# Mutating a minibinder against a pentatricopeptide repeat protein

The target is a pentatricopeptide repeat-containing protein from adzuki bean, Phaseolus angularis, possibly just one domain of it.

Target sequence: MRVSVTVRGVVRGRGYHGRWSVESECQGKAKGNASSWNSLLRMHSTHGLPQSVLRCFASFLNSGHSPDQFTFAITLSACAKLHNVELGRAVHCCIIKRGLQSASFCHGALIHLYANSYSLTSARTLFDAAPSPHLHPVSWTSLISGYVQAGLPQQALHVFDKIRTTVSPASFPLLDPVALVFKFFMN

The binding site is a largely helical surface, with loops contributing and with nonpolar, polar and charged side chains all present. The binder has 67 residues.

Starting binder: MENMTREEKRDYLVESFIIFYGDDPEEIKEHLAVINPGAEPDENLTLRENFDRFTDEQLDFYVEGFQ

In silico complex, binder last:
């Protein structure tokens, strides 16, 4: 017997988020900013409502306020959850037009979207084109996970080696490619 | 860059994970285990509590990676 509805309801809103307000903040005026809108998007995301995230994003765009990297990252996460890579590509174009393609959260969210949609070539191209040696850890783990799930462990290890060679020697002990492969393959 | 407290670094990482994964506890657990292989994720702890188990060095490393 599954109790997924009960478990989902119990898990919703606990821990990080604390108390959540309703959507009344969507109508922010001149004082509204991306932080206020991002809080509403996050509320919908953490309640498992990806369609509501997309509707809130559309309202944000119509408000005249400028999205930031966190706005796009939350929106792309909703696209990934809905398995809607085509909408994700449209959001990707918006990111490029605003010059945010190198922002850490946009870059990571695009990799996460494409890796979870088995568009691994697109995800890898974004990873390889990154000008910064320090990628968002969540995004490179998504690429590694995508390769592992596609049965391409050598590609996953190449990604891990690239990350390891771009960090300082003092940070080297924090990354263990053998343990990573073991956790994904040898469970 | 800035002089963040340990609590601020922890909260920044928590917020980052929520941005990417929302309410997907299995994705959160999977990726948390990857970035802290020395401490198994505890399903009975909140995300914040799991990050409280990170060393200051780990928090510094991952926060700098988001800069």
């Amino acid at each position: 017997m599954r109790v997924s509805v009960t478990v989902r309801g119990v898990v919703r809103g606990r821990g990080y988020h604390g108390r959540w307000s309703v959507e009344s903040e969507c109508q922010g005026k001149a004082k509204g900013n991306a932080s206020s809108w991002n809080s509403l998007l996050r509320m919908h995301s953490t309640h498992g409502l990806p369609q509501s995230v997309l509707r809130c994003f559309a309202s944000f765009l119509n408000s005249g306020h400028s999205p930031d990297q966190f706005t796009f990252a939350i929106t792309l996460s909703a696209c990934a959850k809905l398995h809607n890579v085509e909408l994700g590509r449209a959001v990707h174009c918006c990111i490029i037009k605003r010059g945010l393609q190198s922002a850490s959260f946009c870059h990571g969210a695009l990799i996460h979207l494409y890796a979870n949609s088995y568009s691994l070539t697109s995800a890898r191209t974004l990873f390889d084109a990154a000008p910064s040696p320090h990628l968002h850890p969540v995004s490179w783990t998504s690429l590694i996970s995508g390769y592992v799930q596609a049965g391409l462990p050598q590609q996953a290890l190449h990604v891990f080696d690239k990350i390891r060679t771009t960090v300082s020697p003092a940070s080297f002990p924090l990354l263990d490619p053998v343990a990573l492969v073991f956790k994904f393959f040898m469970n | 860059m800035e002089n963040m407290t340990r609590e601020e670094k922890r909260d920044y990482l928590v917020e980052s994970f929520i941005i990417f994964y929302g309410d997907d506890p299995e994705e959160i657990k999977e990726h948390l285990a990857v970035i802290n292989p020395g401490a198994e994720p505890d399903e009975n702890l909140t995300l914040r509590e799991n990050f409280d188990r990170f060393t200051d060095e780990q928090l510094d490393f991952y926060v700098e990676g988001f800069q």

The binder's helix 1 lies against target Ile74, Phe105 and Val138, helix 2 against Thr141 and Leu180, and helix 4 against Pro137 and Val167. Each candidate mutates the parent sequence, meaning the best binder so far. All structures and binding outcomes here are computed predictions, not laboratory measurements.

## 1. Candidate A33Y/E64K

Neither Ala33 in helix 2 nor Glu64 in helix 4 holds a steady target contact. The predicted consequence of A33Y/E64K is greatly strengthened binding, and this becomes the parent sequence.

Tyr33 packs against target Leu180 and Lys183, while Lys64 makes no lasting contact. The ring plausibly buries surface that alanine cannot reach, though the charge reversal may also contribute.

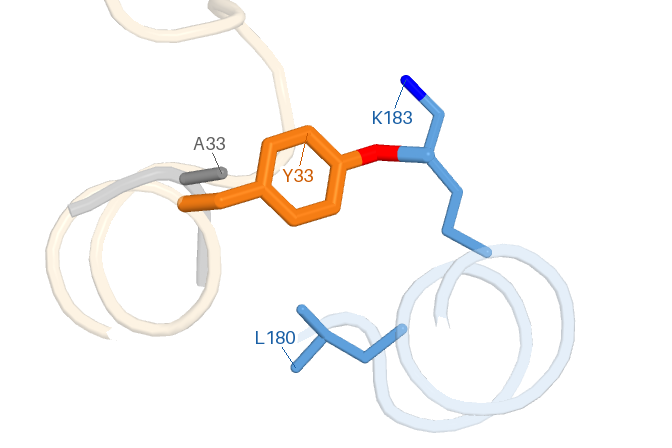
A33Y beside target Leu180 and Lys183, with the old side chain gray, the new one orange and target residues blue. Each close-up shows one of several predicted models, with close polar atoms joined by dashes; a bond that most other predictions lack is treated as absent in the text.

## 2. Candidate P37W/Q67E

Loop residue Pro37 grazes target Leu180, and terminal Gln67 grazes target Ser104. Against the target, the P37W/Q67E form is predicted to perform worse than the parent sequence.

Trp37 reaches a mostly hydrophobic patch of target Phe160, Ile163, Arg164, Phe172 and Leu175, and Glu67 remains marginal. Binder Phe61 loses target Ser171 and Leu174, but the contacts do not clearly explain the decline.

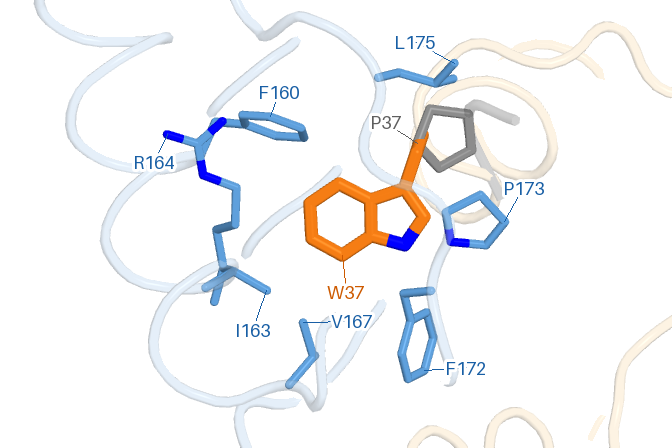
P37W near target Phe160, Ile163 and Phe172, with the old binder laid onto the new pose.

## 3. Candidate E15D/S16F

In helix 1, Glu15 forms a salt bridge with target Arg42, and Ser16 rests on target Phe105. With E15D/S16F, the binder is expected to bind far less readily.

No reliable bound structure emerges. Aspartate may be too short for the bridge, or phenylalanine may crowd its neighbors.

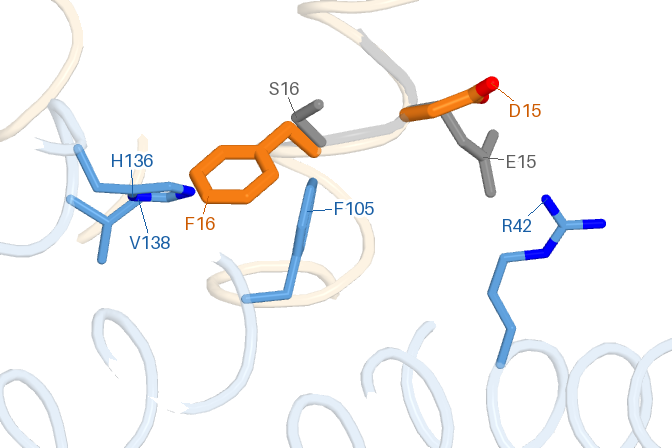
E15D/S16F laid onto the parent's pose, near target Arg42 and Phe105.

## 4. Candidate E15D/Y33A

Glu15 pairs with target Arg42, while Tyr33 covers target Leu180 and Lys183. What E15D/Y33A does in the model is reduce binding.

Asp15 loses the salt bridge, and Ala33 only skims the ring's former partners. Both side chains probably fall short, and their separate costs are unknown.

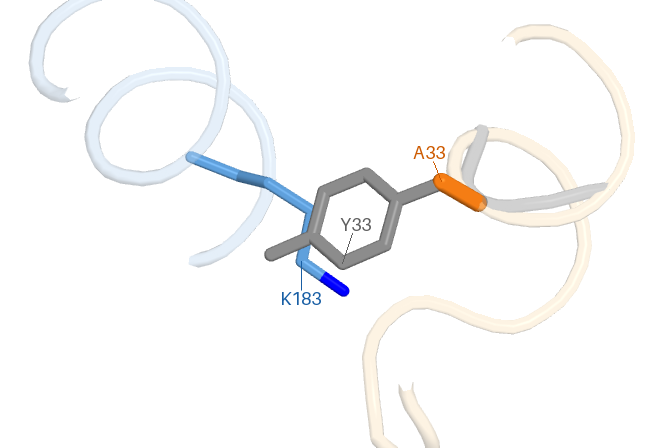
Y33A beside target Lys183, with the old binder laid onto the new pose.

## 5. Candidate I19W/F20R

In helix 1, Ile19 contacts target Phe70, Ile74 and Phe105. Phe20 nestles among target Phe105, Gly108, Ala109, His136 and Val138, its backbone hydrogen-bonded to Ser77. Carrying I19W/F20R, the binder is severely impaired in predicted binding.

The model cannot place it with confidence. Tryptophan may be too bulky, and arginine would bring a charge into a largely nonpolar pocket.

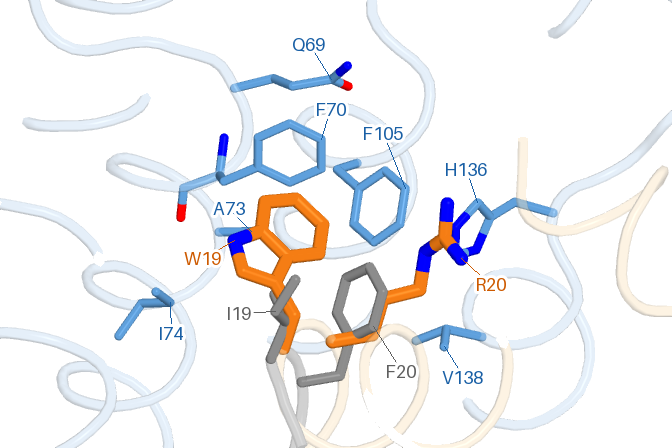
I19W/F20R laid onto the parent's pose, near target Ile74, Phe105 and Val138.

## 6. Candidate P37W/Y62L

Pro37 brushes target Leu180, and Tyr62 in helix 4 lies against target Pro137 and Trp140. Predicted affinity for P37W/Y62L stays about the same, and the parent is kept.

Trp37 meets target Phe160, Phe172 and Leu175, while Leu62 keeps Pro137 but loses Trp140. A gain at one position may offset a loss at the other.

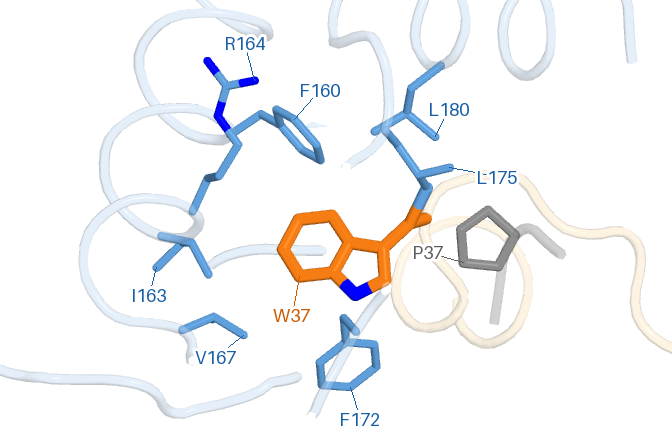
P37W near target Phe160, Phe172 and Leu175.

## 7. Candidate D23Q/E27D

Loop residue Asp23 touches target Thr46, and Glu27 in helix 2 hydrogen-bonds to target His112 and Asn116. The computed consequence of D23Q/E27D is sharply weakened binding.

Gln23 hardly reaches Thr46, and Asp27 trades its hydrogen bonds for a salt bridge with target Lys81. The bridge apparently cannot make up for the lost contacts or the removal of Asp23's charge.

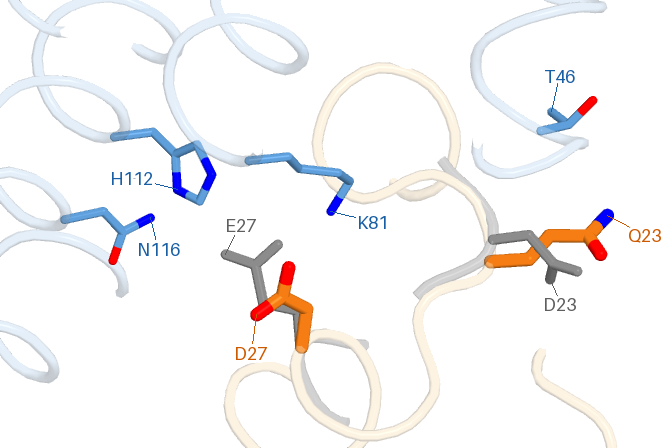
D23Q/E27D among target Thr46, Lys81, His112 and Asn116.

## 8. Candidate I19Y/Y33W

Ile19 sits against target Phe70, Ile74 and Phe105, and Tyr33 against target Leu180 and Lys183. The I19Y/Y33W form is predicted to perform far worse than the parent sequence.

Both residues keep their partners, and Tyr19 adds target Arg42, so contacts alone do not explain this. Together with I19W, it suggests that position 19 accommodates large rings poorly.

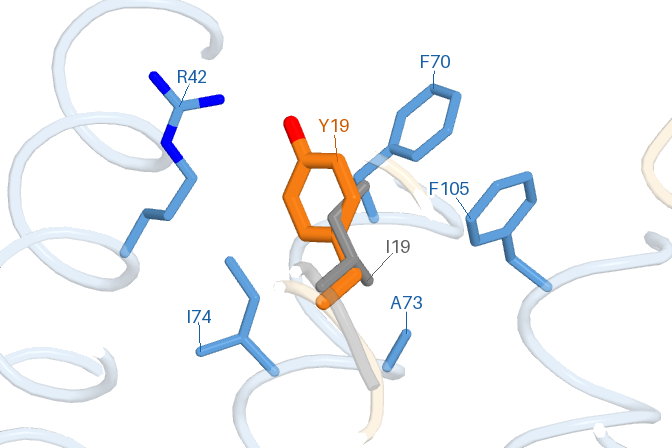
I19Y among target Arg42, Phe70, Ile74 and Phe105.

## 9. Candidate S16V/F20I

Ser16 touches target Phe105, and Phe20 occupies the pocket between target Phe105, Ala109 and Val138. With S16V/F20I, the modelled binder engages the target much less readily.

Val16 keeps Phe105, but Ile20 packs only against target His112 and Val138. Isoleucine probably underfills the pocket, and both new residues are beta-branched, which helices tend to disfavor.

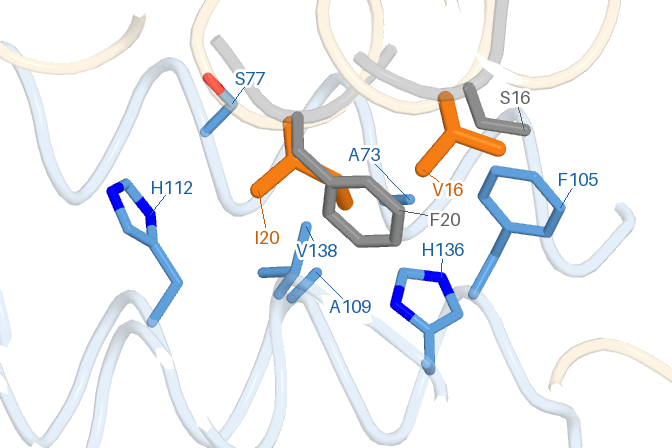
S16V/F20I near target Phe105, His112 and Val138.

## 10. Candidate I18S/P37W

Ile18 in helix 1 leans on target Arg42, while Pro37 only just reaches target Leu180. What I18S/P37W does is boost predicted binding, making this the new parent sequence.

Ser18 hydrogen-bonds to Arg42, and Trp37 settles among target Trp140, Phe160, Ile163, Arg164, Val167 and Phe172. Binder Phe17 also gains target Pro137 and Val138. Since P37W brings no net gain in candidates 2 and 6, the benefit may come from Ser18's polar match to arginine, or from the combination.

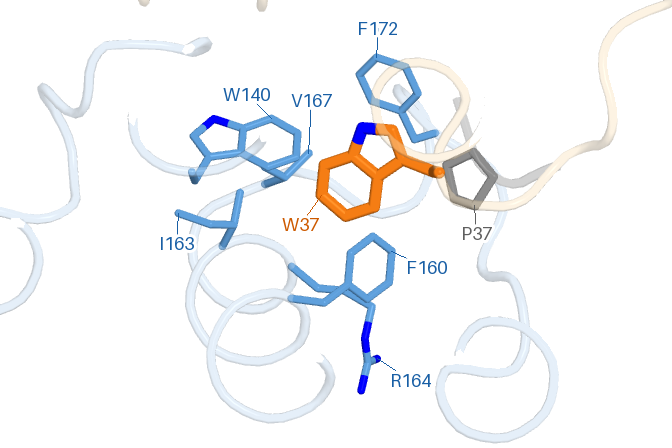
P37W among target Trp140, Phe160, Ile163 and Phe172, with the old binder laid onto the new pose.

## 11. Candidate Y12F/Y21H

In helix 1, Tyr12 grazes target Phe105. Tyr21 packs against target His112 and hydrogen-bonds to Thr141 and the Ser142 backbone. Carrying Y12F/Y21H, the binder is greatly impaired in computed binding.

Phe12 has no stable contact, and His21 merely brushes target Lys81. Histidine likely lacks the reach for tyrosine's hydrogen bonds, although Tyr12's missing hydroxyl could matter too.

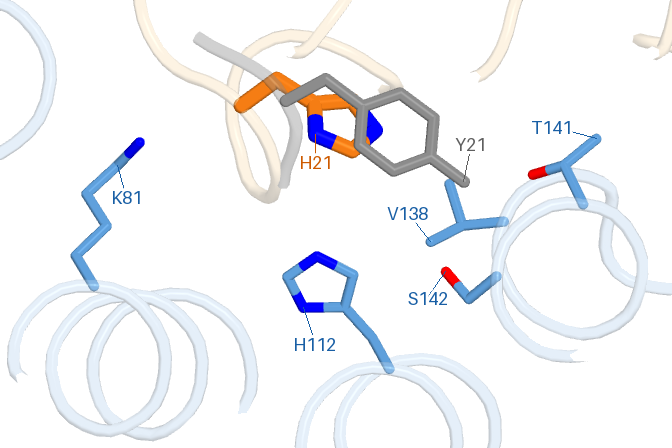
Y21H near target Lys81, His112, Thr141 and Ser142.

## 12. Candidate E30A/N36H

In helix 2, Glu30 hydrogen-bonds to target Gln149, while Asn36 has no steady partner. Predicted affinity for E30A/N36H goes down.

Ala30 only skims target Ser145, His36 finds no partner, and binder Trp37 loses target Ile163. The missing hydrogen bond is a plausible cause, as is a disturbance beside Trp37.

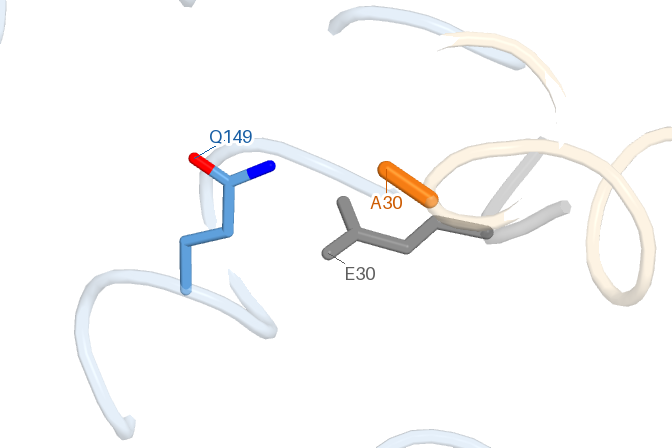
E30A beside target Gln149.

## 13. Candidate S16Y/F20V

Ser16 contacts target Phe105, while Phe20 now packs among target Ala73, Phe105, Ala109, His112, His136 and Val138. The expected consequence of S16Y/F20V is weakened binding.

Val20 packs only against Ala109 and His112, and Tyr16 spreads over target Phe105, Gly108 and Val138. The new ring may partly replace the one removed.

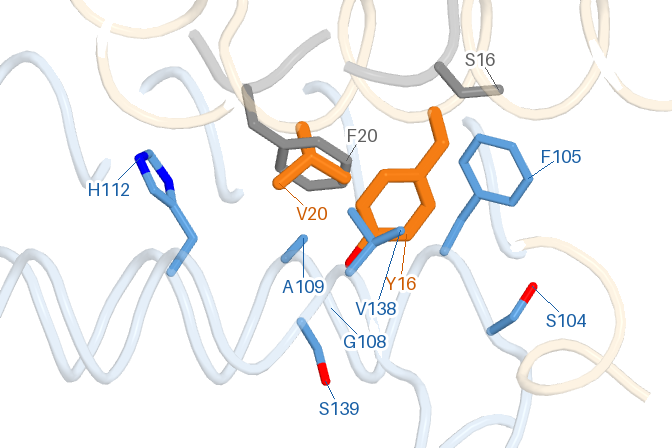
S16Y/F20V among target Phe105, Gly108, Ala109, His112 and Val138.

## 14. Candidate E27D/I35V

In helix 2, Glu27 now only grazes target Lys81, and Ile35 lightly touches target Thr141 and Phe172. Against the target, E27D/I35V is modelled as performing worse than the parent sequence.

Asp27 again bridges to Lys81, and Val35 retains only a faint touch on Thr141. These contacts explain little, but both substitutions could make the helix less stable.

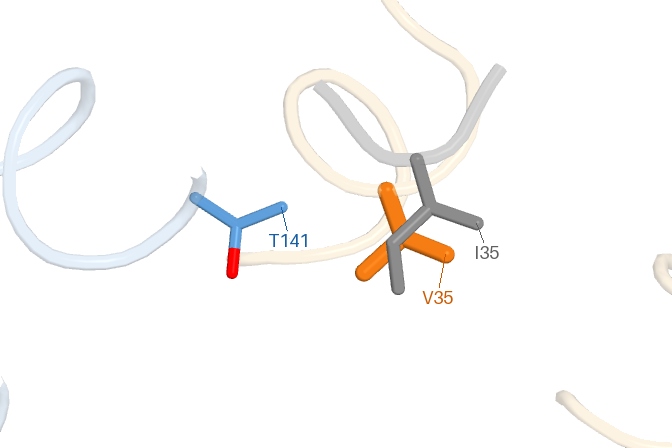
I35V beside target Thr141.

## 15. Candidate Y12T/F66I

Tyr12 brushes target Phe105, and Phe66 in helix 4 covers target Phe105, His136, Pro137 and Val138. With Y12T/F66I, the binder is predicted to bind far less readily.

Thr12 makes no lasting contact. Ile66 gains a backbone hydrogen bond to target Ser104 but loses Pro137 and Val138, suggesting that this surface suits a broad ring. Replacing Tyr12, as in candidate 11, may also be costly.

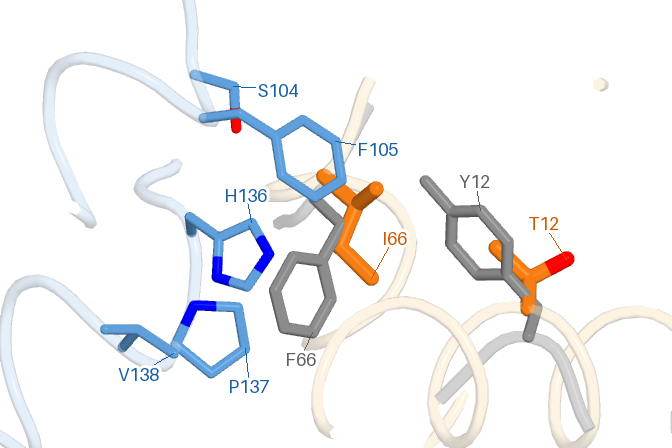
Y12T/F66I near target Ser104, Phe105, His136, Pro137 and Val138.

## 16. Candidate S16Q/W37P

Ser16 rests on target Phe105, and Trp37 occupies the patch around target Trp140, Phe160 and Phe172. What S16Q/W37P does is reduce computed binding.

Gln16 scarcely meets Phe105, Pro37 contacts only target Asp176, and binder Glu15 loses its salt bridge. Vacating the hydrophobic patch probably hurts, though the second mutation leaves tryptophan's own contribution uncertain.

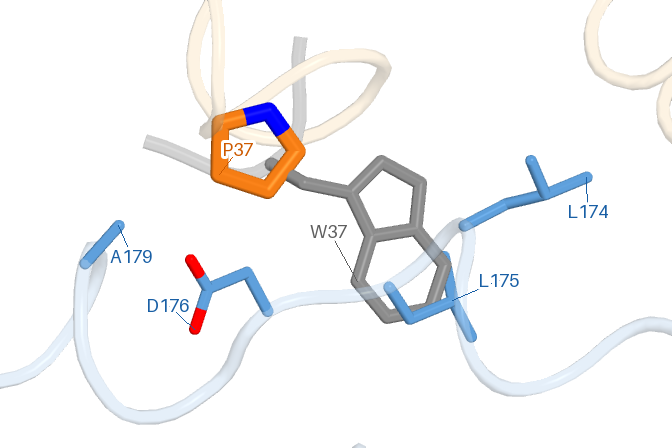
W37P near target Leu175 and Asp176, with the old binder laid onto the new pose.

## 17. Candidate F20I/Y62M

Phe20 fills its pocket beside target Phe105, and Tyr62 contacts target Pro137, Trp140 and Phe172. Carrying F20I/Y62M, the binder is impaired in predicted binding relative to the parent.

Ile20 loses target Ala73, Ala109 and His136 while gaining Gly108, and Met62 keeps only Pro137. Binder Glu30 and His31 also lose hydrogen bonds. Both replacements seem to cover less surface than the rings do.

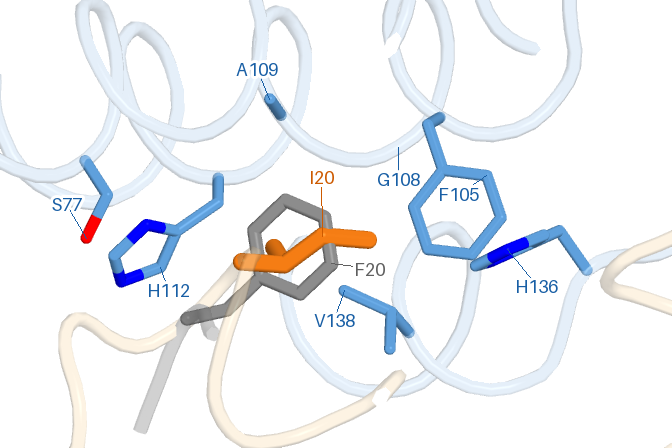
F20I among target Phe105, Gly108, His112 and Val138.

## 18. Candidate E40K/G65I

Loop residue Glu40 grazes target Lys183, and Gly65 in helix 4 lightly touches target Leu135, His136 and Pro137. Predicted affinity for E40K/G65I drops steeply.

No dependable complex is predicted. Isoleucine may clash where glycine allows a close approach, and Lys40 may repel Lys183.

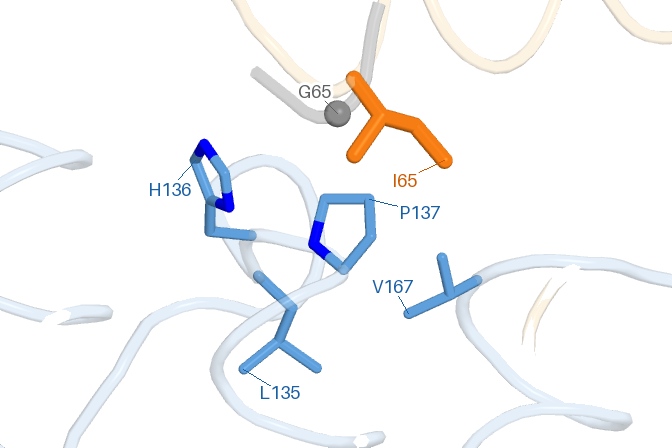
G65I laid out beside target Leu135, His136 and Pro137.

## What this target wants from a binder

The best design is candidate 10, carrying I18S/A33Y/P37W/E64K. It has a confidently modelled interface and is predicted to bind far better than the starting binder.

Final binder: MENMTREEKRDYLVESFSIFYGDDPEEIKEHLYVINWGAEPDENLTLRENFDRFTDEQLDFYVKGFQ

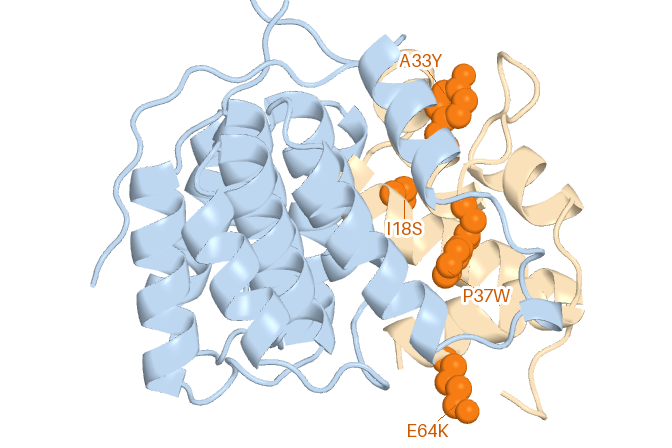
The final complex, with the target pale blue, the binder pale orange and side chains that differ from the start as orange spheres.

Every candidate pairs two mutations, so preferences at single positions are inferences. The predictions favor aromatic binder residues over the target's nonpolar surfaces: Phe20 and Phe66 around target Phe105 and Val138, Tyr62 on target Pro137 and Trp140, and Tyr33, which finally rests on target Phe184. Trp37 suits the patch around target Phe160 and Phe172, although it accompanies a gain only alongside Ser18.

They also favor polar groups of suitable length: binder Glu15 and Ser18 at target Arg42, Tyr21 at target Thr141 and Ser142, and Glu30 at target Gln149. Binder Tyr12, small Ser16 and aliphatic Ile19 appear worth keeping.

The predictions discourage large rings at binder position 19, branched or charged replacements for Phe20, aspartate at 15 or 27, and possibly bulk at Gly65. An added contact alone does not ensure better predicted binding.